Substitutions in a minibinder against a phage-related protein

The target is a phage-related protein from Bacteroidia.

Target sequence: MEKPIEVIFLPLAEKFVESIEPKARKKLFQGIRKTKERLIGDWFSKMKGSDGIFEFRFDESGKFYRLFAFWDTEGETETLIAGTHGIAKKTNKTPKDEIRKAERLKREYFEEKKLGDKGN

Starting binder sequence: MTESEKLAAFFVKEFIEHTKRHNRRVEDALEEFESGKISAAEALEKVLSAIAQMPNVPRTDVKIFELMKRDLEAEAAQ

Folding the sequences together gives this model.
């Protein structure tokens, strides 16, 4: 039986989700719902050539919103998707710098987990 | 219900299932100990693990609930 999917927002992702307009936020939450229901489609997919970076895609009012994320499958009871940070753009293309930022935030997340696991 | 209300209900139901899942892990550890399958120390280790995993999700769920509440209130005020 598959572990349930849970989503968390890292600090930059949380600030981004707070900052966007309500209609865009609703689309993000619908994408999260569909992902937790294990539906497959274009609202959430892996970034080609990245170190395990995914993005939620949602568009509203002429803007292309992206929330970058990665999977953490180490938990016994749940599989996590951790949102790292988001951007709003006027074009559909995602800059490579944003993918690199998400990869750095992913590495920092797992490093902090290792320190917490050692009782620090 | 509106689509916004259905979406909010979905996340509330997911939070309820998360809580039940972690409580069930604690219940299962107790049953294993009482049935002689594991020691008391092993059961307590499972309970500590279940407790340690709970905080990661509730913070984000609280934020989602706060934002959805705010957005619903703004819709009602129009």
């Amino acid at each position: 039986m598959e572990k349930p999917i849970e989503v968390i927002f890292l600090p930059l992702a949380e600030k981004f989700v707070e900052s966007i307009e309500p209609k865009a936020r609703k689309k993000l939450f619908q994408g999260i719902r569909k992902t937790k229901e294990r539906l497959i489609g274009d609202w959430f997919s892996k970034m080609k050539g990245s170190d395990g970076i995914f993005e939620f895609r949602f568009d509203e009012s002429g803007k292309f919103y992206r929330l970058f994320a990665f999977w953490d499958t180490e938990g016994e009871t749940e599989t996590l998707i951790a949102g790292t940070h988001g951007i709003a753009k006027k074009t559909n293309k995602t800059p490579k710098d944003e993918i690199r930022k998400a990869e750095r935030l992913k590495r920092e997340y797992f490093e902090e987990k290792k320190l917490g696991d050692k009782g620090n | 219900m509106t689509e916004s209300e259905k979406l909010a209900a979905f996340f509330v139901k997911e939070f309820i299932e998360h809580t039940k899942r972690h409580n069930r892990r604690v219940e299962d550890a107790l049953e294993e100990f009482e049935s002689g399958k594991i020691s008391a120390a092993e059961a307590l280790e499972k309970v500590l693990s279940a407790i340690a995993q709970m905080p990661n999700v509730p913070r984000t769920d609280v934020k989602i609930f706060e934002l959805m509440k705010r957005d619903l209130e703004a819709e009602a005020a129009q």

All structures and binding effects described here are inferred by computation, not observed in an experiment.

Should we expect F10I/L67K to leave binding intact, or change it? Prediction: change it, much for the worse. In the parent, the best design so far, Phe10 in binder helix 1 lies against target Arg33, Lys36 and Glu37, while Leu67 in helix 4 rests on target Val17, Glu18 and Arg25. The variant cannot be placed reliably on the target. Losing a broad ring or putting a charge beside a valine could each be responsible.

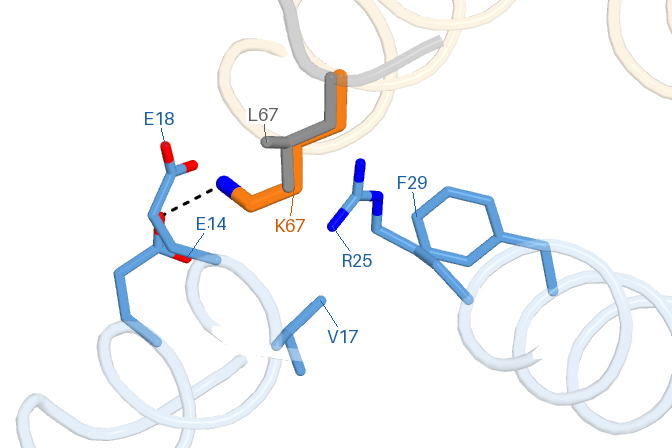
L67K near target Val17, Glu18 and Arg25, with the old side chain in gray, the new one in orange and target residues in blue. Here and below, any dashes link polar atoms that lie close in one sampled model; the description keeps to bonds found in a majority of the models.

Is S4F/L7M a gain, a loss or a wash? Prediction: a wash, so the parent stays. In binder helix 1, Phe4 replaces serine's hydrogen bond to target Lys26 with nonpolar contact. Met7 keeps leucine's contacts with target Phe29 and Gln30 but lets go of Arg33, which binder Phe11 now reaches. These small exchanges may cancel out.

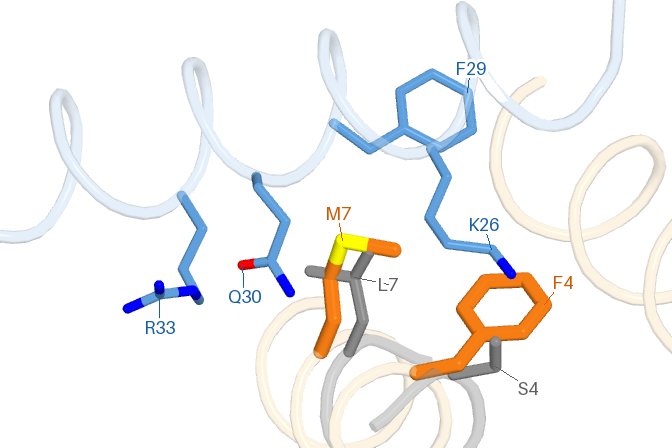
S4F/L7M with target Lys26, Phe29, Gln30 and Arg33.

If we introduce F11V, does binding go down? Prediction: yes, it drops sharply. Phe11 in binder helix 1 sits against target Phe29 and Ile32, whereas valine makes no lasting contact. Binder His18 and Arg21 also lose their links to target Glu78. Valine is hydrophobic, but probably too short to reach this nonpolar patch.

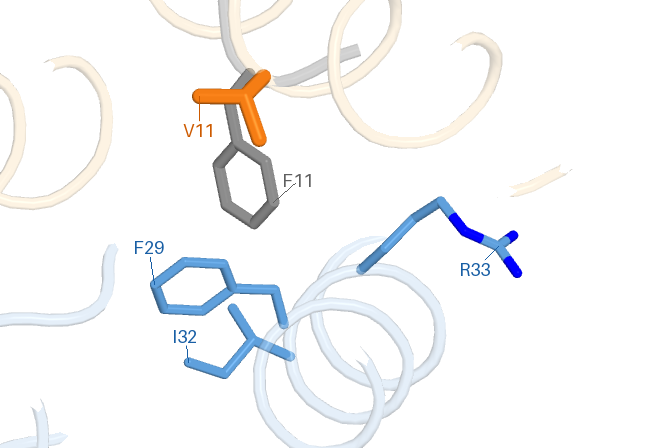
F11V with target Phe29, Ile32 and Arg33.

Is binding lower or higher after L7A/M68I? Prediction: far lower. Binder Leu7 covers target Phe29, Gln30 and Arg33, and Met68 meets the same Phe29 from helix 4. The variant has no dependable bound position. Alanine removes most of a side chain, and isoleucine branches close to the backbone, so either could spoil the fit around that ring.

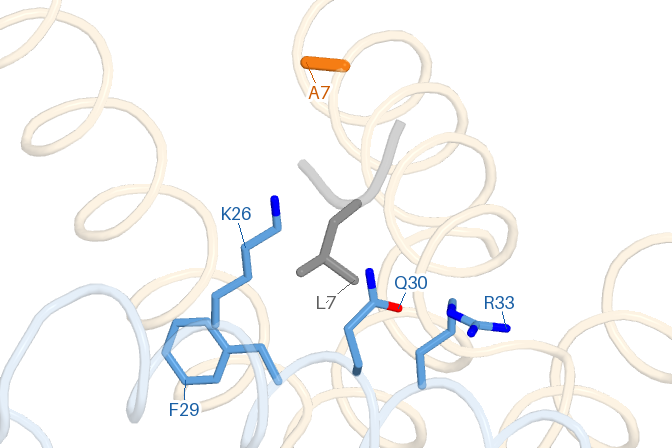
L7A, overlaid on the parent's pose, with target Lys26, Phe29, Gln30 and Arg33.

Should T19S/Q53E preserve binding or alter it? Prediction: alter it for the better, and this variant becomes the parent. Binder loop position 19 stays clear of the target with either residue. In helix 3, Gln53 only grazes target Glu76, Thr77 and Glu78, but Glu53 settles against Gly75 and Thr77, hydrogen bonding to Thr77 and to the backbone there and at Glu76. A carboxylate is a good hydrogen bond acceptor, which may explain the gain despite the acidic neighbors, although a contribution from Ser19 cannot be excluded.

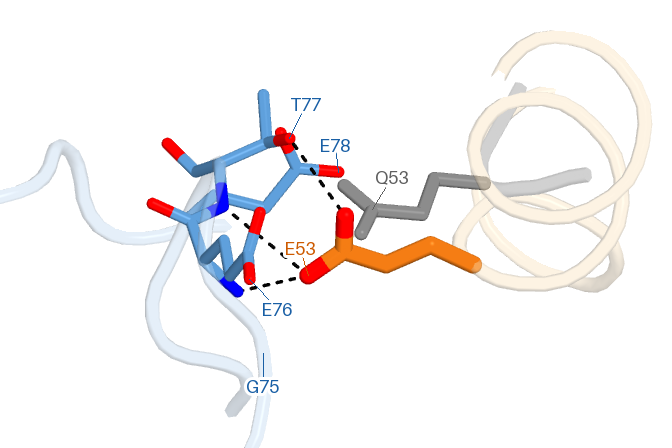
Q53E with target Gly75, Glu76, Thr77 and Glu78.

What about L7M/F11L: gain, loss or wash? Prediction: a loss. Binder Met7 again touches target Phe29 and Gln30 without Arg33, and Leu11 loses the hold that phenylalanine has on target Phe29 and Ile32. Since L7M was tolerated alongside S4F, F11L is the likelier cause. Like valine, leucine seems to lack the ring's reach.

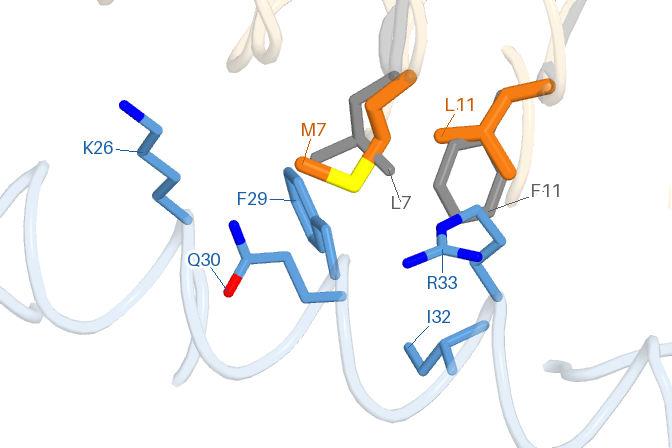
L7M/F11L with target Phe29, Gln30, Ile32 and Arg33.

Does binding fall if we make A74L? Prediction: no, it holds steady, and the parent is kept. Ala74 in binder helix 4 has no stable contact with the target, and leucine just brushes target Pro22. Extra hydrophobic bulk at the rim apparently buries too little surface to matter.

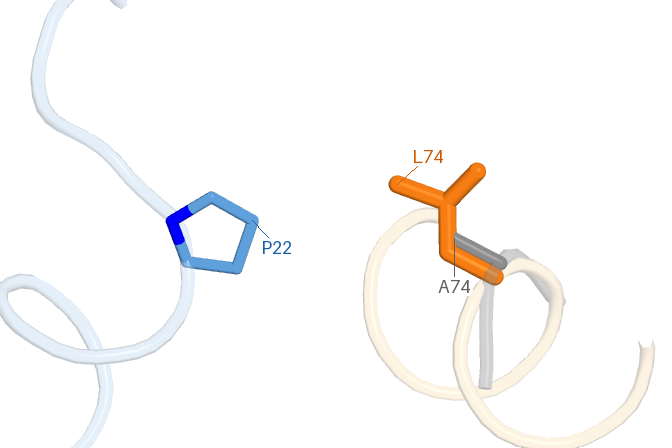
A74L with target Pro22.

Does E53R leave binding lower or higher? Prediction: lower. The binder's glutamate hydrogen bonds to target Thr77 and the nearby backbone, while arginine only skims Gly75, Glu76 and Glu78. Binder His18 and Arg21 also lose their polar links to target Glu78. A positive charge looks suited to this acidic stretch, but arginine donates hydrogen bonds and probably cannot take over an acceptor's role.

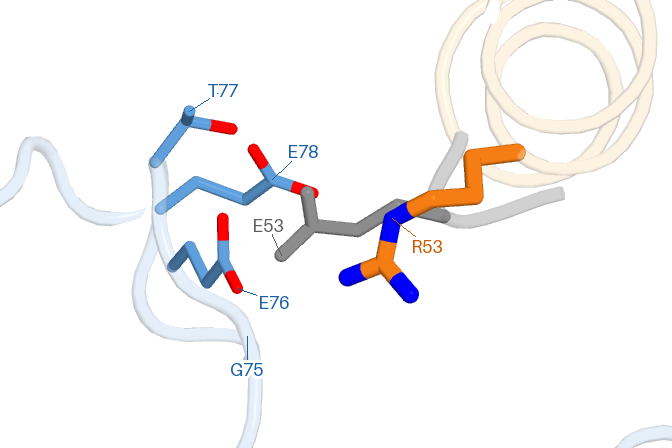
E53R with target Gly75, Glu76, Thr77 and Glu78.

Would we expect E53L to keep binding as it is, or shift it? Prediction: shift it, far for the worse. Leucine gives up the same hydrogen bonds and retains only a faint contact with target Glu78. Binder Arg21 and His22 come away from target Thr77, and Arg21 loses its salt bridge to Glu78. In this parent, Glu53 appears to steady a polar network that leucine cannot join.

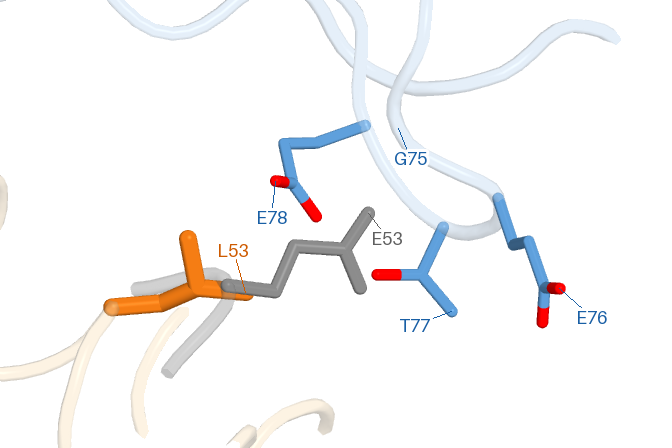
E53L with target Gly75, Glu76, Thr77 and Glu78.

Does H22R/M54Y come out as a gain, a loss or a wash? Prediction: a gain, making it the new parent. Both positions lie in binder loops. Arg22 abandons histidine's contacts with target Thr77 and Glu78. Where Met54 makes no steady contact, however, Tyr54 lies against target Gly75, Glu78 and Leu80 and hydrogen bonds to the Glu78 backbone. Tyrosine's broad ring and polar tip plausibly suit this mixed surface, though neither substitution is tested alone.

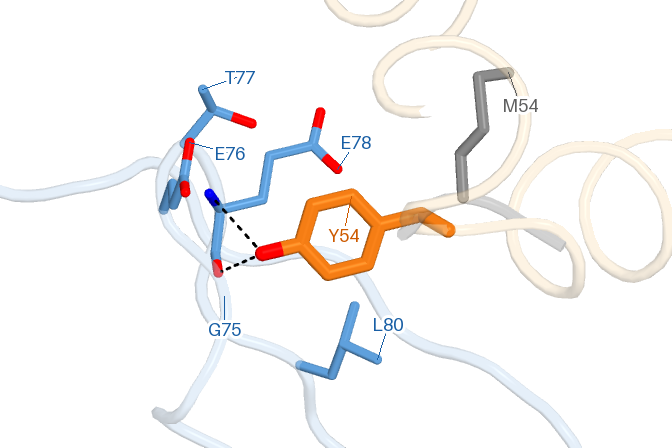
M54Y with target Gly75, Glu76, Thr77, Glu78 and Leu80.

If we bring in R59Q/R70Y, does binding drop? Prediction: no, it stays about level, and the parent stands. In binder helix 4, Gln59 loses arginine's salt bridge to target Glu14. Tyr70 loses a hydrogen bond to the backbone of target Glu18 and scarcely reaches target Arg25, but it also removes a positive charge from beside that arginine. Either these polar contacts are worth little, or relief of the repulsion offsets them.

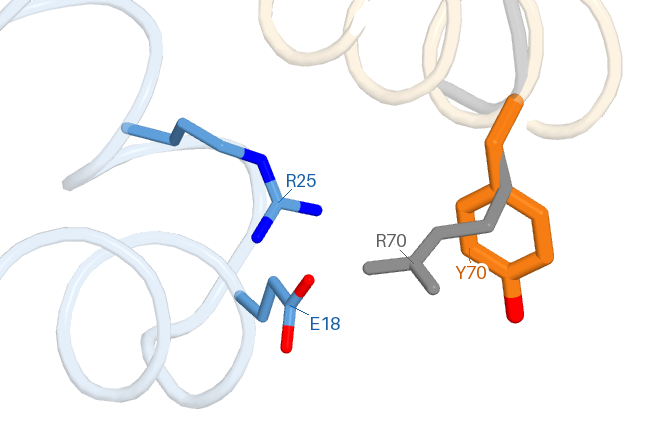
R70Y with target Glu18 and Arg25.

Is binding weaker or stronger with V57F/L67E? Prediction: much weaker, with no trustworthy placement on the target. Val57, in a binder loop, normally touches target Glu6 and Ile8, where phenylalanine may be too bulky. Glu67 puts an acid where leucine meets target Val17, Glu18 and Arg25. Both charges tried at position 67 accompany large predicted losses, suggesting a need for a nonpolar residue, but each comes with a second substitution.

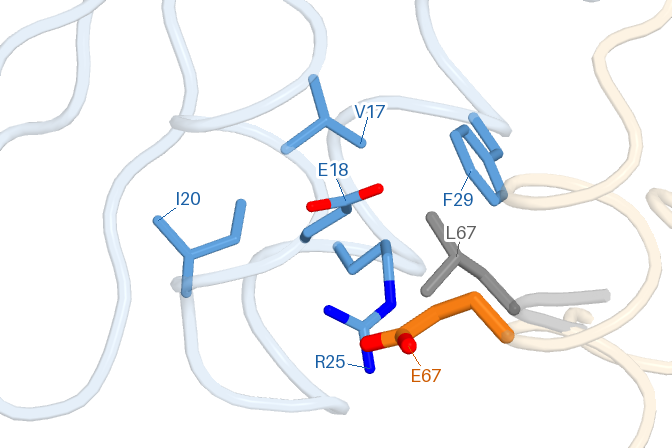
L67E, overlaid on the parent's pose, with target Val17, Glu18, Arg25 and Phe29.

Should we expect H18S to leave binding intact, or change it? Prediction: leave it intact, so the parent is retained. His18 in binder helix 1 leans on target Glu78 and hydrogen bonds to it. Serine loses the packing but hydrogen bonds to both target Glu6 and Glu78. A small hydroxyl seems to serve as well as the ring between these acids.

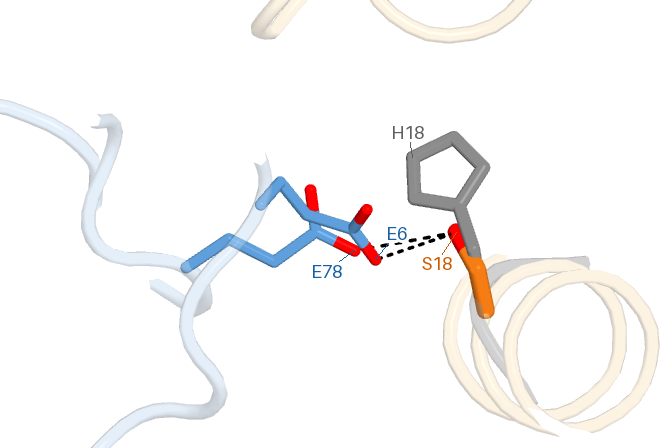
H18S with target Glu6 and Glu78.

Gain, loss or wash for E53M/Y54R? Prediction: a wash, and neither is adopted. In this parent, binder Glu53 hydrogen bonds to the backbone of target Glu76 but also sits near its negative charge, and methionine sheds both interactions. Arg54 keeps tyrosine's contacts with target Glu78 and Leu80 and trades the backbone hydrogen bond for a salt bridge to Glu78, though it approaches target Lys113. The need for Glu53 evidently depends on context, perhaps easing once position 54 engages the target.

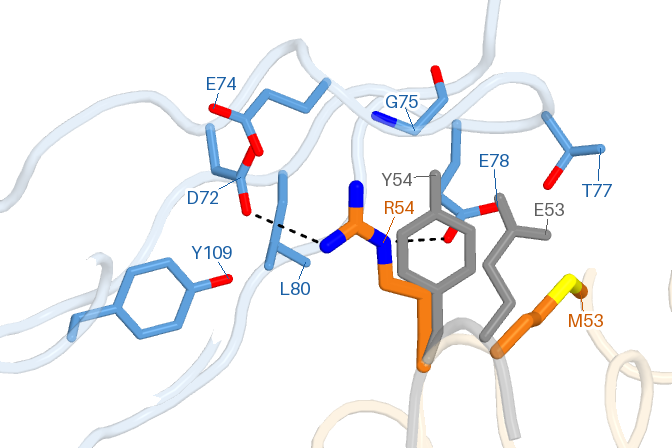
E53M/Y54R with target Gly75, Thr77, Glu78 and Leu80.

If we make M68R/R70S, does binding go down? Prediction: yes, steeply. Binder Arg68 still touches target Phe29, as methionine does, but brings a charge to that nonpolar site. Ser70 loses the hydrogen bond to the target Glu18 backbone, and binder His18 and Arg21 lose links to target Glu78. Because Arg70 was replaceable in R59Q/R70Y, the cost of partly burying Arg68 is the likelier explanation.

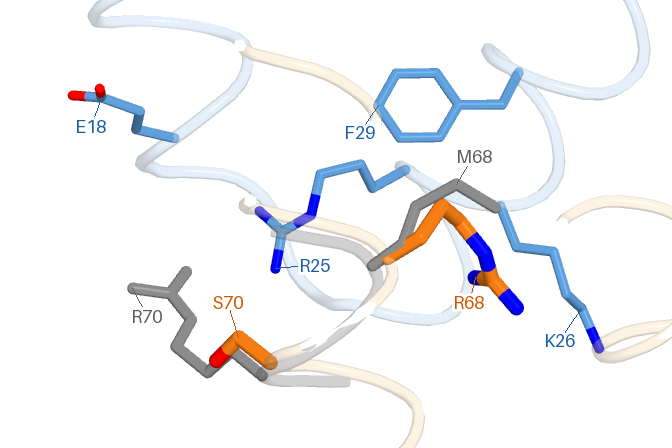
M68R/R70S with target Glu18, Arg25, Lys26 and Phe29.

Is binding lower or higher after M68L? Prediction: higher, and the variant takes over as parent. Leucine keeps methionine's contact with target Phe29, and neighboring binder Leu67 now reaches that ring too. Farther away, binder His18 shifts from its hydrogen bond with target Glu78 toward Pro4 and Glu6. Leucine is less flexible than methionine and sits more readily in a helix than isoleucine, so it may give a tidier nonpolar fit.

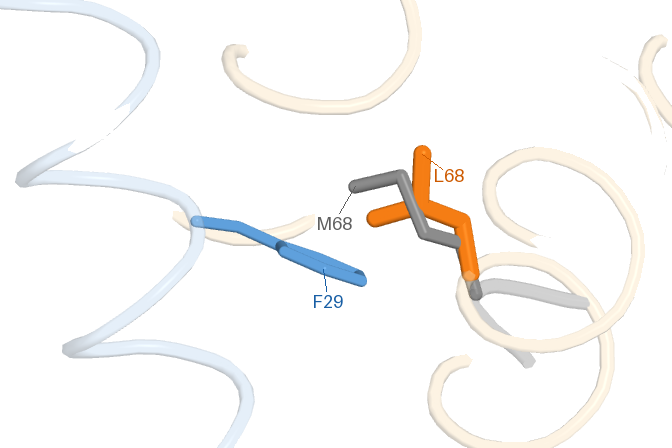
M68L with target Phe29.

Should K63S/E75W preserve binding or alter it? Prediction: alter it, greatly for the worse. In binder helix 4, Lys63 lies along target Glu14 and Glu18 and forms a salt bridge with the latter, while binder Glu75 pairs with target Lys26. The substitutions remove both charge pairs, and the variant finds no convincing bound arrangement. Either loss, or the bulk of tryptophan, could be to blame.

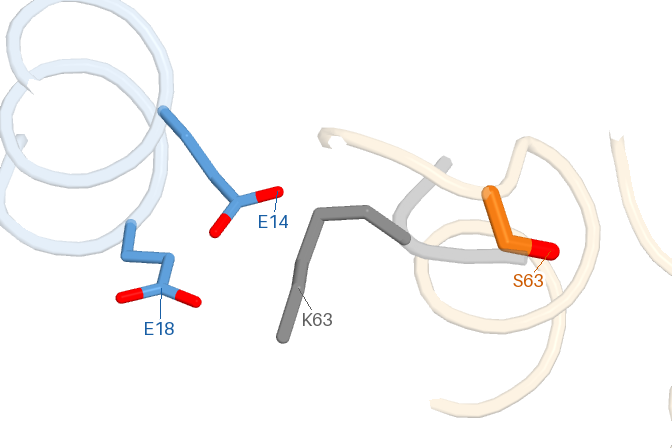
K63S, overlaid on the parent's pose, with target Glu14 and Glu18.

Is R59K/I64M a gain, a loss or a wash? Prediction: a large loss. Binder Lys59 fails to keep the salt bridge to target Glu14, but that bridge was dispensable in R59Q/R70Y. Met64 in helix 4 touches target Phe9 and Phe29 just as isoleucine does, while binder Leu67 slips off Phe29. The contacts do not fully explain the result, though isoleucine's compact, branched shape may matter between these rings.

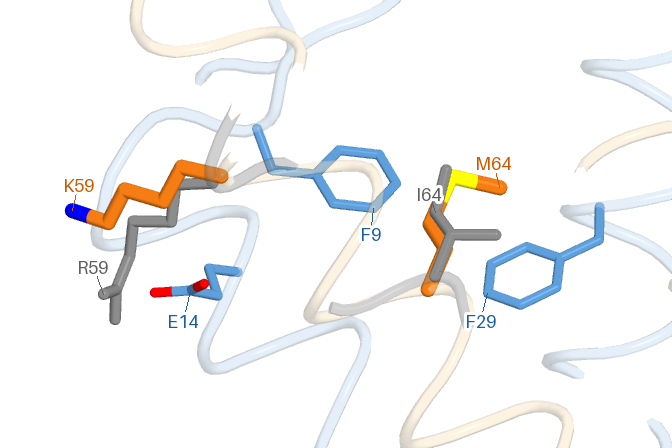
R59K/I64M with target Phe9, Glu14 and Phe29.

The best design overall carries T19S/H22R/Q53E/M54Y/M68L. It is predicted to bind far better than the starting design, and its interface is modelled with confidence.

Final binder sequence: MTESEKLAAFFVKEFIEHSKRRNRRVEDALEEFESGKISAAEALEKVLSAIAEYPNVPRTDVKIFELLKRDLEAEAAQ

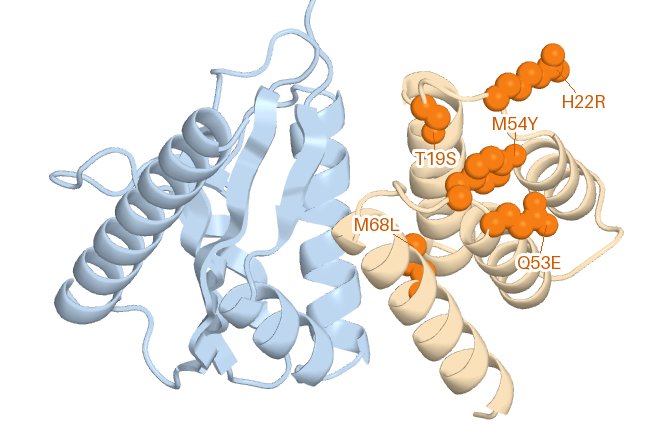
The whole final complex, with the target in pale blue, the binder in pale orange and side chains that differ from the start as orange spheres.

The predictions favor a close nonpolar fit around target Phe29, supplied by binder helices 1 and 4. Leu7, Phe11, Ile64, Leu67 and Leu68 all meet that ring, with Phe11 also covering target Ile32 and Ile64 reaching target Phe9. The clearest preferences are a large aromatic side chain at position 11 and leucine over methionine at 68. Paired substitutions suggest, less firmly, keeping a long hydrophobic residue at 7, phenylalanine at 10, isoleucine at 64 and leucine at 67.

Around this core, the final model pairs binder Glu14, Lys63, Asp71 and Glu75 with target Lys36, Glu18, Arg25 and Lys26, respectively, and binder Thr60 hydrogen bonds to the backbone of target Phe9. None of these is tested alone, but removing Lys63 and Glu75 together is strongly disfavored. Variants carrying Glu53 and Tyr54 are favored, apparently through the target stretch from Gly75 to Leu80. Those contacts vary between models and are not among the main ones in the final complex, so they are a less certain guide.

The predictions leave room for variation at binder positions 4, 18, 59, 70 and 74. They argue against shrinking the side chains around target Phe29, placing charges at binder positions 67 or 68, and choosing a residue for opposite charge alone when the one it replaces makes well-placed hydrogen bonds.